A tyrosine set in a loop between a lysine and an aspartate marks this site on the transcription inhibitor protein Gfh1, from Peptostreptococcaceae incertae sedis. Around it lie acidic side chains and patches of isoleucine, leucine and proline. The binder is a 118-residue nanobody. Nothing here is measured: all structures and outcomes are computed predictions.

Target, possibly a single domain: MISRDINNIDPEALIISILEEHMRNRIVTGCNVLLHDYKYDEQISYHIVDSHKADILENKISEVSPLGKALIGRKCGDEIEIDAPDGKEKYKILSWSR

Starting nanobody: EVQLVESGGGLVQAGGSLRLSCAASGSISGGRRRRWYRQAPGKQRELVASIGPGGRTLYVDSVKGRFTISRDNAENTLYLQMNSLKPEDTAVYYCWDQDPANPRDTYWGQGTQVTVSS

This is the structural model for those sequences.
Amino acid sequence: MISRDINNIDPEALIISILEEHMRNRIVTGCNVLLHDYKYDEQISYHIVDSHKADILENKISEVSPLGKALIGRKCGDEIEIDAPDGKEKYKILSWSR
Amino acid sequence: EVQLVESGGGLVQAGGSLRLSCAASGSISGGRRRRWYRQAPGKQRELVASIGPGGRTLYVDSVKGRFTISRDNAENTLYLQMNSLKPEDTAVYYCWDQDPANPRDTYWGQGTQVTVSS
């Protein structure tokens, strides 16, 4: 029986729990992400989906699109830049949810 | 694929008004970047107004207070209301559309002529 007393924490289980929390604190496919668009000084939300489910009409972006790729693995507070024909487009990640 | 068709251009007296429309066909977009550009004879194409995915608008100084960009996502149509028109507004006006997720995917309309007589 595994003890639930905090004073008897298995060190390996603690390390695994920390790593799992780290992975859960990063954006992955399936997340809804709220961004600040610096060019327009506005907030916009996107849902990152598999490439065959992309639909910009419903703000569903492909995980392999330039913006989708730039968001995967990021966390709140990160800033990203995307190359565009008329210069770089900058965003700040404000929040996200699974 | 997005196809853009402008309309509403024409000849108008200085001080007059016109409303340009840009109907988009193919994929309908609520989260796209939309812009109006214009090109006067002998000049380079220039930005006039833009509207971001969330609806924030930007204008060049020469049209601020006179032009209003707007959109109707239900009809997938972009508008440019042009008031207090001046002869220097004479140009071919183009609408422009971009997918923010794929910024190199941009689309242009064929253009609509606006002529402002003095």

Numbering is sequential along each chain, without an antibody scheme. In the starting model, CDR1 arginines pair with target Asp37, Asp86 and Glu89, CDR2 lies along target Tyr40 to Ile44, and CDR3 reaches nonpolar residues including target Ile61, Pro66 and Ile82. Each step makes replacements in the template, the best nanobody so far, and is judged against it.

## Step 1: Positions 33 and 53

What is the predicted binding consequence of R33L with P53V?

Result: Decline. No reliable complex emerges. Leucine cannot reproduce Arg33's salt bridges to target Asp37 and Glu89 or its hydrogen bond to target Tyr91. That is a plausible cause, though Pro53, resting on target Tyr40 and Ile44, changes too.

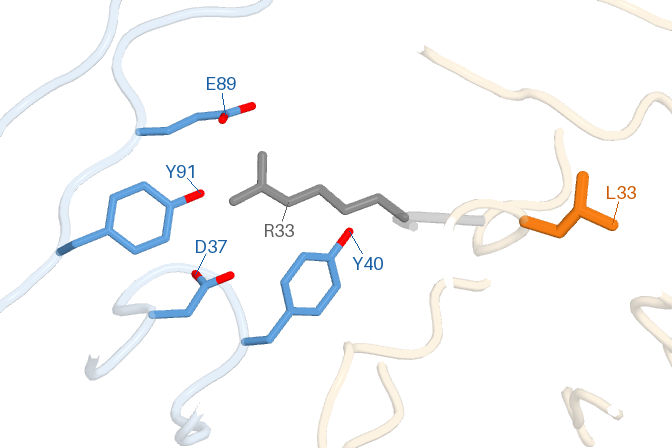
R33L on the template's pose near target Asp37, Tyr40, Glu89 and Tyr91, with the old side chain gray, the new one orange and target residues blue. Dashes in these pictures mark polar contacts in a single prediction; the discussion ignores those that don't recur across predictions.

## Step 2: Positions 32 and 54

Is R32Y with G54Y worth synthesizing for tighter binding?

Result: No, it is predicted to bind worse, and its placement is uncertain. In the template, Arg32 grazes target Ile56 and the Gly54 backbone hydrogen-bonds to target Glu42. Either ring might be hard to accommodate.

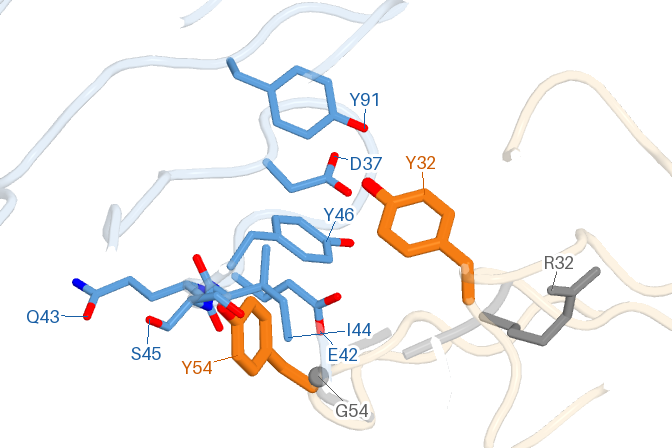
G54Y and R32Y on the template's pose, near target Glu42, Ile44 and Tyr46.

## Step 3: Position 101

How would A101G change the interaction with the target?

Result: It is expected to weaken it, leaving no dependable pose. Ala101 in CDR3 sits against target Ile61 and makes a backbone-to-backbone hydrogen bond with target Leu67. Glycine removes the methyl group and may loosen the loop that presents this bond.

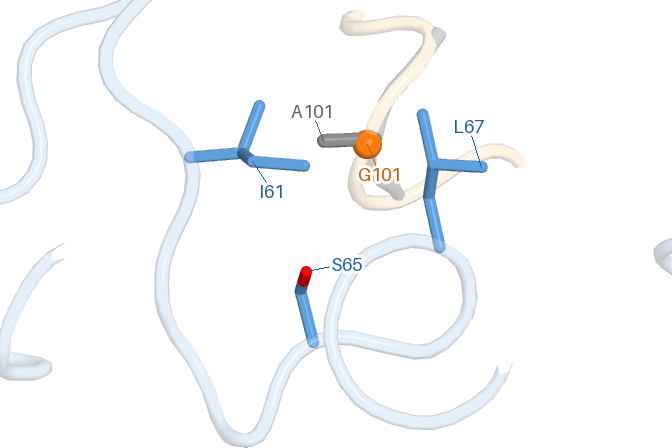
A101G with target Ile61, Ser65 and Leu67.

## Step 4: Positions 53 and 56

Quick check on P53Y with R56W: gain, loss or wash?

Result: A predicted loss, with no settled pose. Tryptophan forfeits Arg56's salt bridge to target Asp41, while tyrosine adds bulk where Pro53 meets target Tyr40 and Ile44. Either could be responsible.

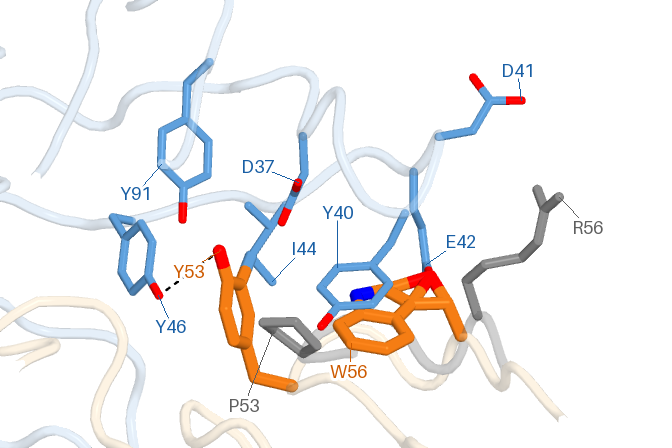
P53Y and R56W with target Tyr40, Asp41, Glu42 and Ile44.

## Step 5: Positions 30 and 101

What verdict describes the modelled effect of G30L with A101D on binding?

Result: Decline. The variant cannot be placed reliably. Gly30 only skims target Ile56 and Leu57, whereas Ala101 lies directly against target Ile61. A charge may suit that nonpolar spot poorly, though the leucine could also interfere.

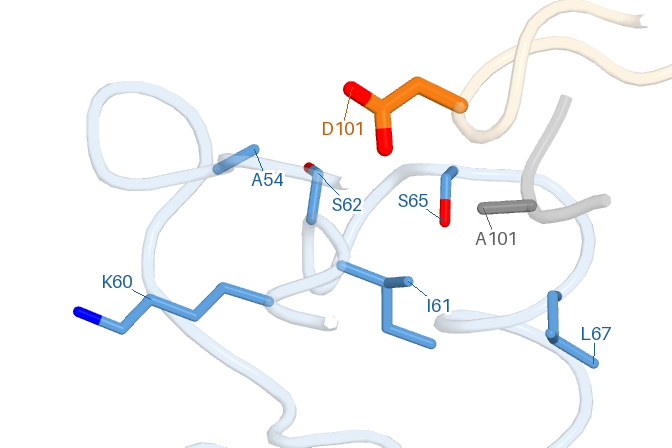
A101D on the template's pose, near target Ile61, Ser65 and Leu67.

## Step 6: Position 104

Is R104Y worth making if the goal is tighter binding?

Result: Yes, the prediction favors it. Arg104 hardly reaches target Pro85, but tyrosine lies against both target Ala84 and Pro85, and aromatic rings often pair well with proline. Ser29 and Ala101 also gain contact with target Leu57 and Leu67, respectively. Arg33 loses its packing against target Glu89 and nears the like charge of target Lys39. R104Y enters the template.

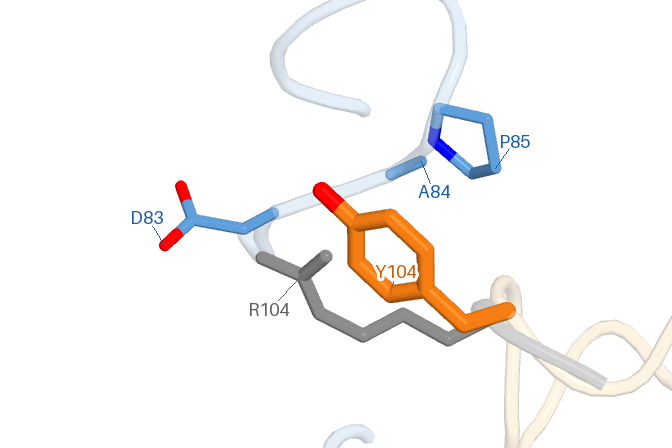
R104Y with target Asp83, Ala84 and Pro85.

## Step 7: Positions 32 and 101

How would R32I with A101D alter the interaction?

Result: It is predicted to weaken it greatly, with no credible pose. Arg32 now rests on target Ile56, and Ala101 on target Ile61 and Leu67. Asp101 recurs from step 5, which casts suspicion on its charge without isolating it.

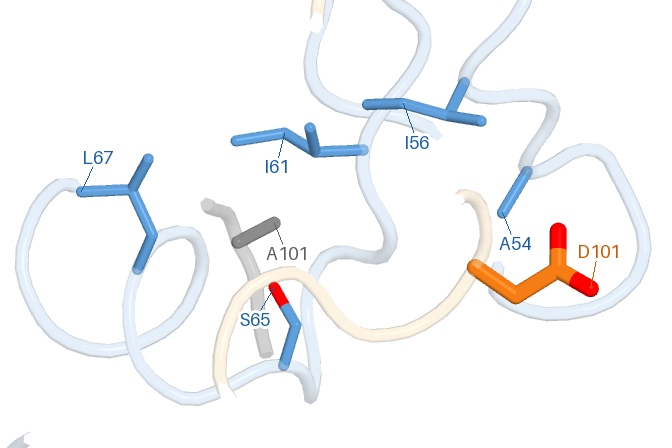
A101D on the template's pose, near target Ile56, Ile61 and Leu67.

## Step 8: Positions 56 and 104

R56E with Y104F: gain, loss or wash?

Result: A large predicted loss, and the pose is unresolved. Glutamate puts a negative charge where Arg56 engages target Asp41 and Glu42. Repulsion seems likelier to matter than the missing hydroxyl at 104, since phenylalanine keeps a ring for target Ala84 and Pro85.

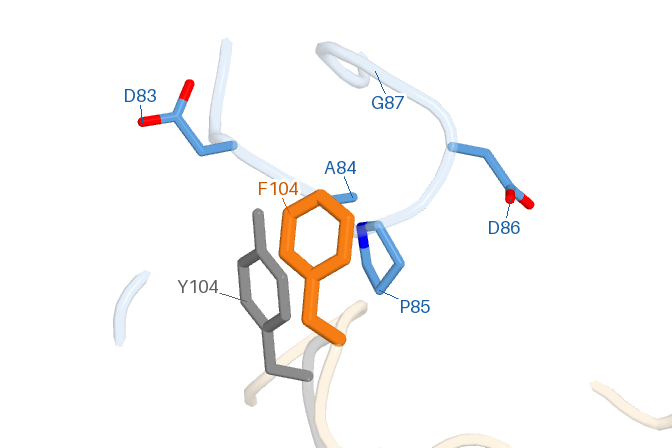
Y104F on the template's pose, near target Ala84, Pro85 and Asp86.

## Step 9: Positions 55 and 99

What is expected of binding with G55N and D99V?

Result: Decline, and a steep one. No trustworthy complex forms. In the template, the Gly55 backbone hydrogen-bonds to target Glu42 and Asp99 touches target Ile56. Either replacement might distort its loop, but the contacts do not settle the cause.

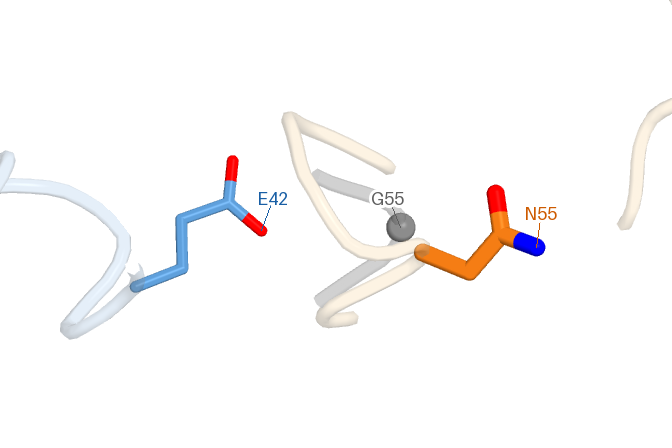
G55N on the template's pose, beside target Glu42.

## Step 10: Position 58

Does L58D merit synthesis as a tighter binder?

Result: Probably not; predicted binding is about unchanged. Leu58 in CDR2 leans on target Tyr40, while aspartate finds no lasting partner. Ser29, Gly55 and Asp99 also lose contacts, so these interactions appear dispensable here. The template keeps leucine.

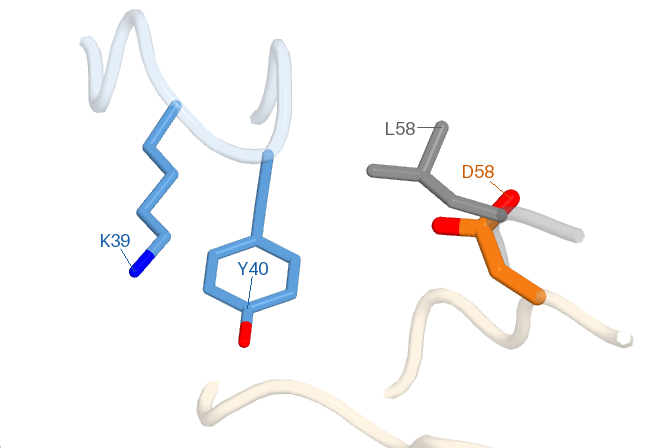
L58D with target Lys39 and Tyr40.

## Step 11: Position 100

What would P100R do to the interaction?

Result: It would weaken it sharply in the model, which finds no convincing pose. Pro100 contacts target Ile56. Arginine is long, flexible and charged, so it may both fit poorly and remove a restraint on CDR3.

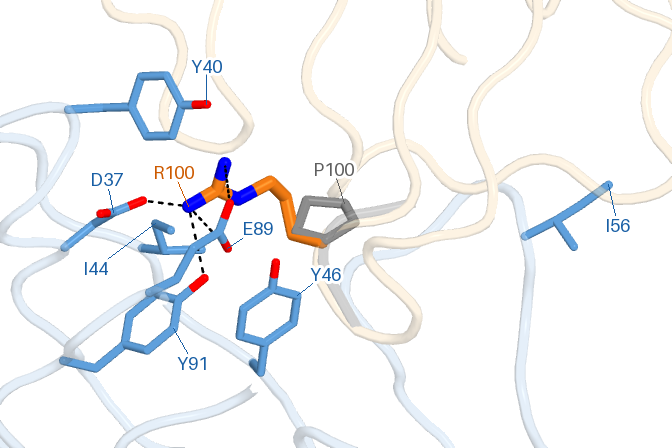
P100R with target Asp37, Tyr46, Ile56 and Glu89.

## Step 12: Positions 58 and 102

Is L58I with N102F a gain, a loss or a wash?

Result: A predicted gain. Isoleucine preserves the contact with target Tyr40, and Phe102 settles against target Ser65 and Pro66, which asparagine only brushes. Ser29 and Ala101 lose their packing against target Leu57 and Leu67. The ring's added surface may help, but neither replacement is tested alone. Both join the template.

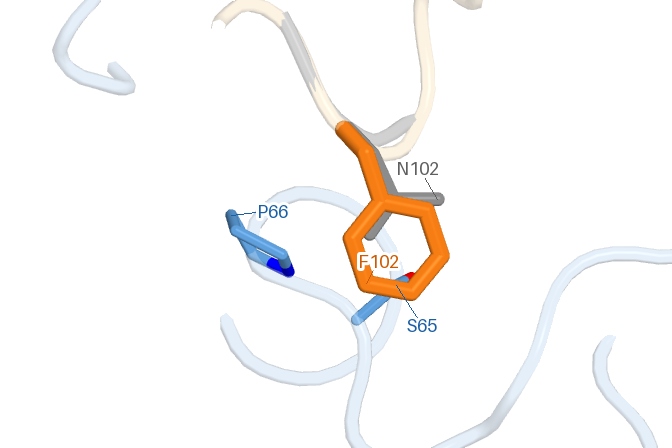
N102F with target Ser65 and Pro66.

## Step 13: Positions 30 and 31

Which word sums up the computed binding effect of G30D with G31D?

Result: Decline, by a wide margin, with no reliable placement. These CDR1 glycines pass lightly over target Ile56 and Asn59. Aspartates may restrict the loop or be repelled by this generally acidic site; such faint contacts explain little.

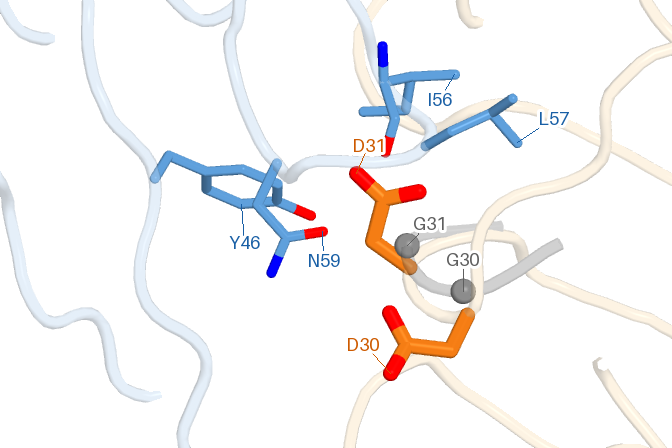
G30D and G31D on the template's pose, near target Tyr46, Ile56, Leu57 and Asn59.

## Step 14: Position 53

Is P53V worth synthesizing for a tighter hold?

Result: Yes, likely worth it on the prediction. Valine keeps proline's contact with target Ile44 and adds a backbone hydrogen bond to target Glu42, plausibly through the amide hydrogen that proline lacks. Ala101 regains its packing against target Leu67, while Ser27, Arg56 and Asp99 each shed some contact. Val53 is carried forward, and suspicion for step 1 shifts further toward R33L.

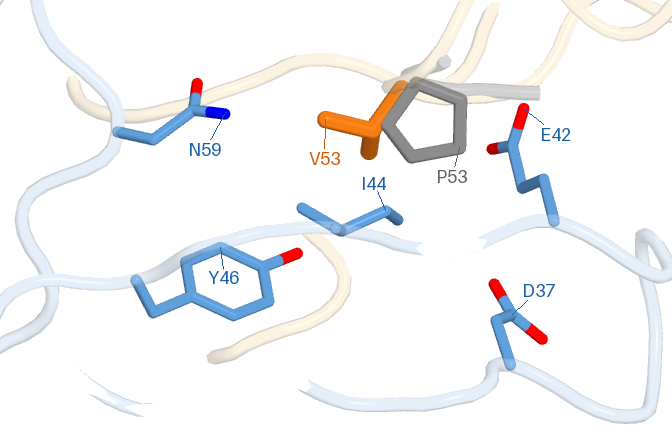
P53V with target Glu42, Ile44 and Tyr46.

## Step 15: Positions 53 and 56

How would V53N with R56F affect the interaction?

Result: It is expected to weaken it severely, leaving the pose undetermined. Asparagine brings a polar group to target Ile44, and phenylalanine cannot replace Arg56's salt bridge and hydrogen bond to target Asp41. Both changes could contribute.

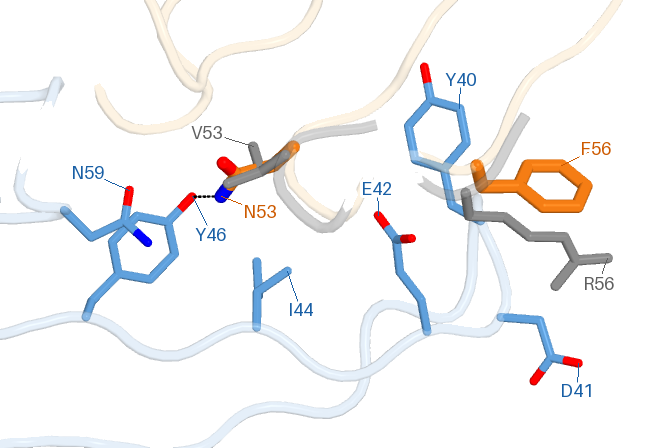
V53N and R56F with target Asp41, Glu42 and Ile44.

## Step 16: Positions 54 and 102

Quick check on G54L with F102D: gain, loss or wash?

Result: Gain, as modelled. Leu54 retains glycine's backbone hydrogen bond to target Glu42 and adds side-chain packing against target Glu42 and Ile44. Asp102 still touches target Pro66 but no longer Ser65, so a ring is evidently optional there. Arg32 and Pro100 gain contact with target Ile56, while Ala101 loses its packing against target Leu67. Leucine's coverage may explain the gain, though the credit cannot be divided. Both replacements enter the template.

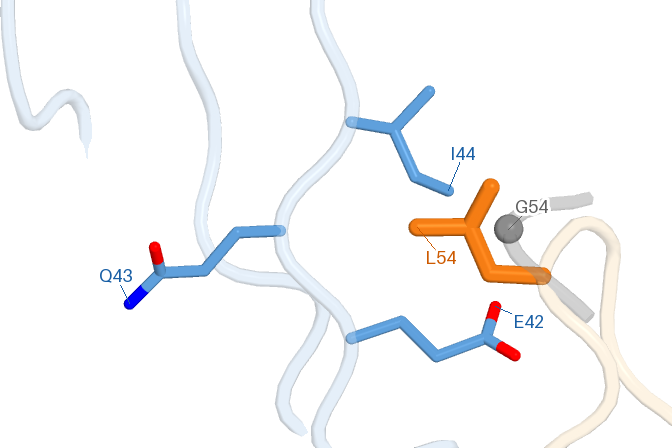
G54L with target Glu42, Gln43 and Ile44.

## Step 17: Position 33

What does R33T do to predicted binding?

Result: Decline, a large one. Threonine makes no stable contact with the target, and the nanobody shifts. The salt bridges to target Asp37 and Glu89, the hydrogen bond to target Tyr91 and the packing against target Tyr40 all go. This lone replacement suggests that arginine's reach and charge anchor the pose.

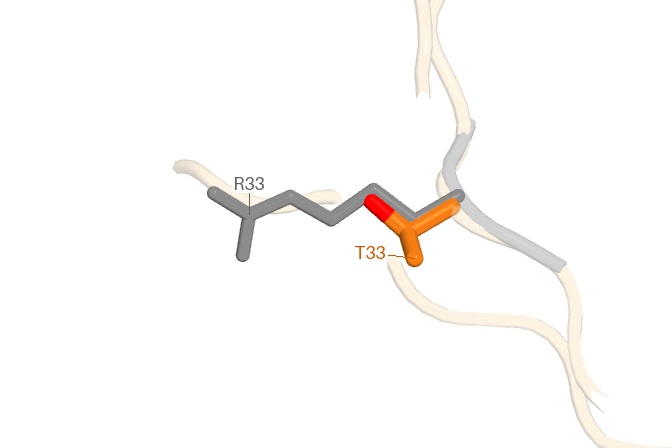
R33T with the template laid onto the variant's pose, where no target residue is near enough to be drawn.

## Step 18: Positions 101 and 104

Is A101F with Y104M worth making for tighter binding?

Result: No, it is predicted to bind far worse. Phe101 keeps the backbone bond to target Leu67 and extends beyond target Ile61 to Tyr46, Ile56 and Lys60. Met104 adds target Asp83 to its contacts with Ala84 and Pro85, and Pro103 reaches target Glu89. These wider contacts do not explain the drop; crowding at 101 or loss of the ring at 104 might.

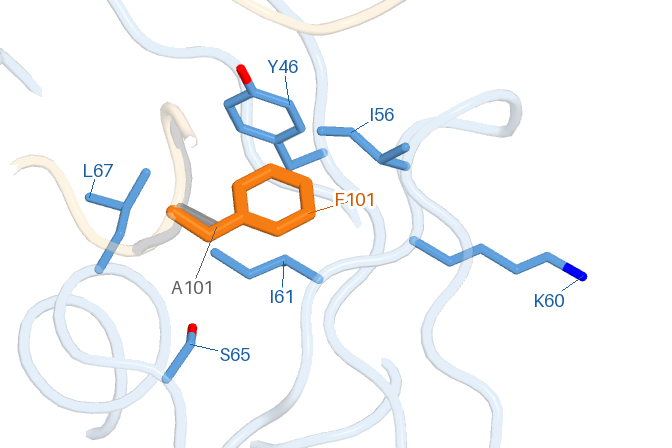
A101F with target Tyr46, Ile56, Lys60, Ile61 and Leu67.

## Step 19: Positions 53 and 103

How would V53K with P103Y change the interaction?

Result: It would weaken it greatly, according to a prediction that yields no secure pose. Lysine puts a charge where Val53 meets target Ile44. Tyrosine replaces the compact Pro103, which nestles among target Pro66, Ile82 and Ala84. Either may spoil a close nonpolar fit.

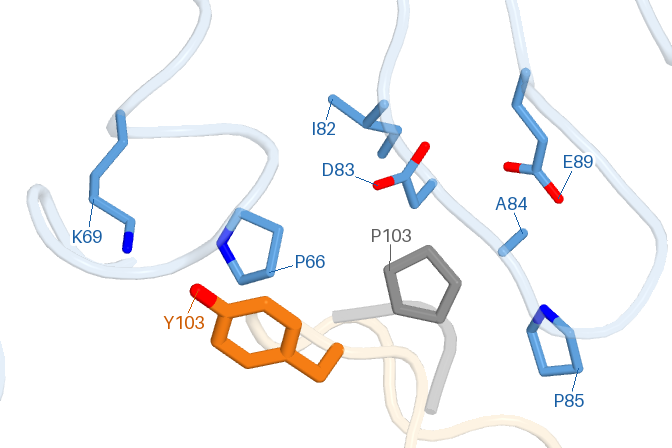
P103Y on the template's pose, near target Pro66, Ile82 and Ala84.

## What the target wants

The best design is the template from step 16, carrying P53V, G54L, L58I, N102D and R104Y. Its modelled interface is confident, and it is predicted to bind far better than the starting nanobody.

Final nanobody: EVQLVESGGGLVQAGGSLRLSCAASGSISGGRRRRWYRQAPGKQRELVASIGVLGRTIYVDSVKGRFTISRDNAENTLYLQMNSLKPEDTAVYYCWDQDPADPYDTYWGQGTQVTVSS

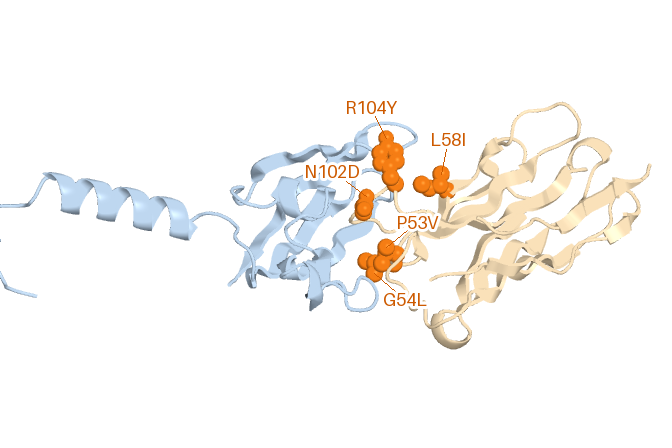
The final complex, with the target pale blue, the nanobody pale orange and side chains that differ from the start as orange spheres.

The predictions favor long, positive side chains facing the target's acids. Arg33, bridging target Asp37 and Glu89, has the clearest support. Arg56 pairs with target Asp41, and every variant lacking it fares worse, though always with a second replacement. Arg35 pairs with target Asp86 but is untested.

In CDR2, they favor backbone hydrogen bonds from positions 53 to 56 to target Glu42, with aliphatic side chains, Val53 and Leu54, covering target Ile44. In CDR3, they favor compact Pro100, Ala101 and Pro103 against the target's nonpolar patches, and Tyr104 over target Ala84 and Pro85. Positions 58 and 102 appear tolerant of both nonpolar and acidic residues.

The clearest things to avoid are threonine at 33, arginine at 100 and glycine at 101. Paired replacements also caution against acids at 30, 31, 56 and 101, and against large rings at 53, 54, 101 and 103. More contact alone does not ensure better predicted binding.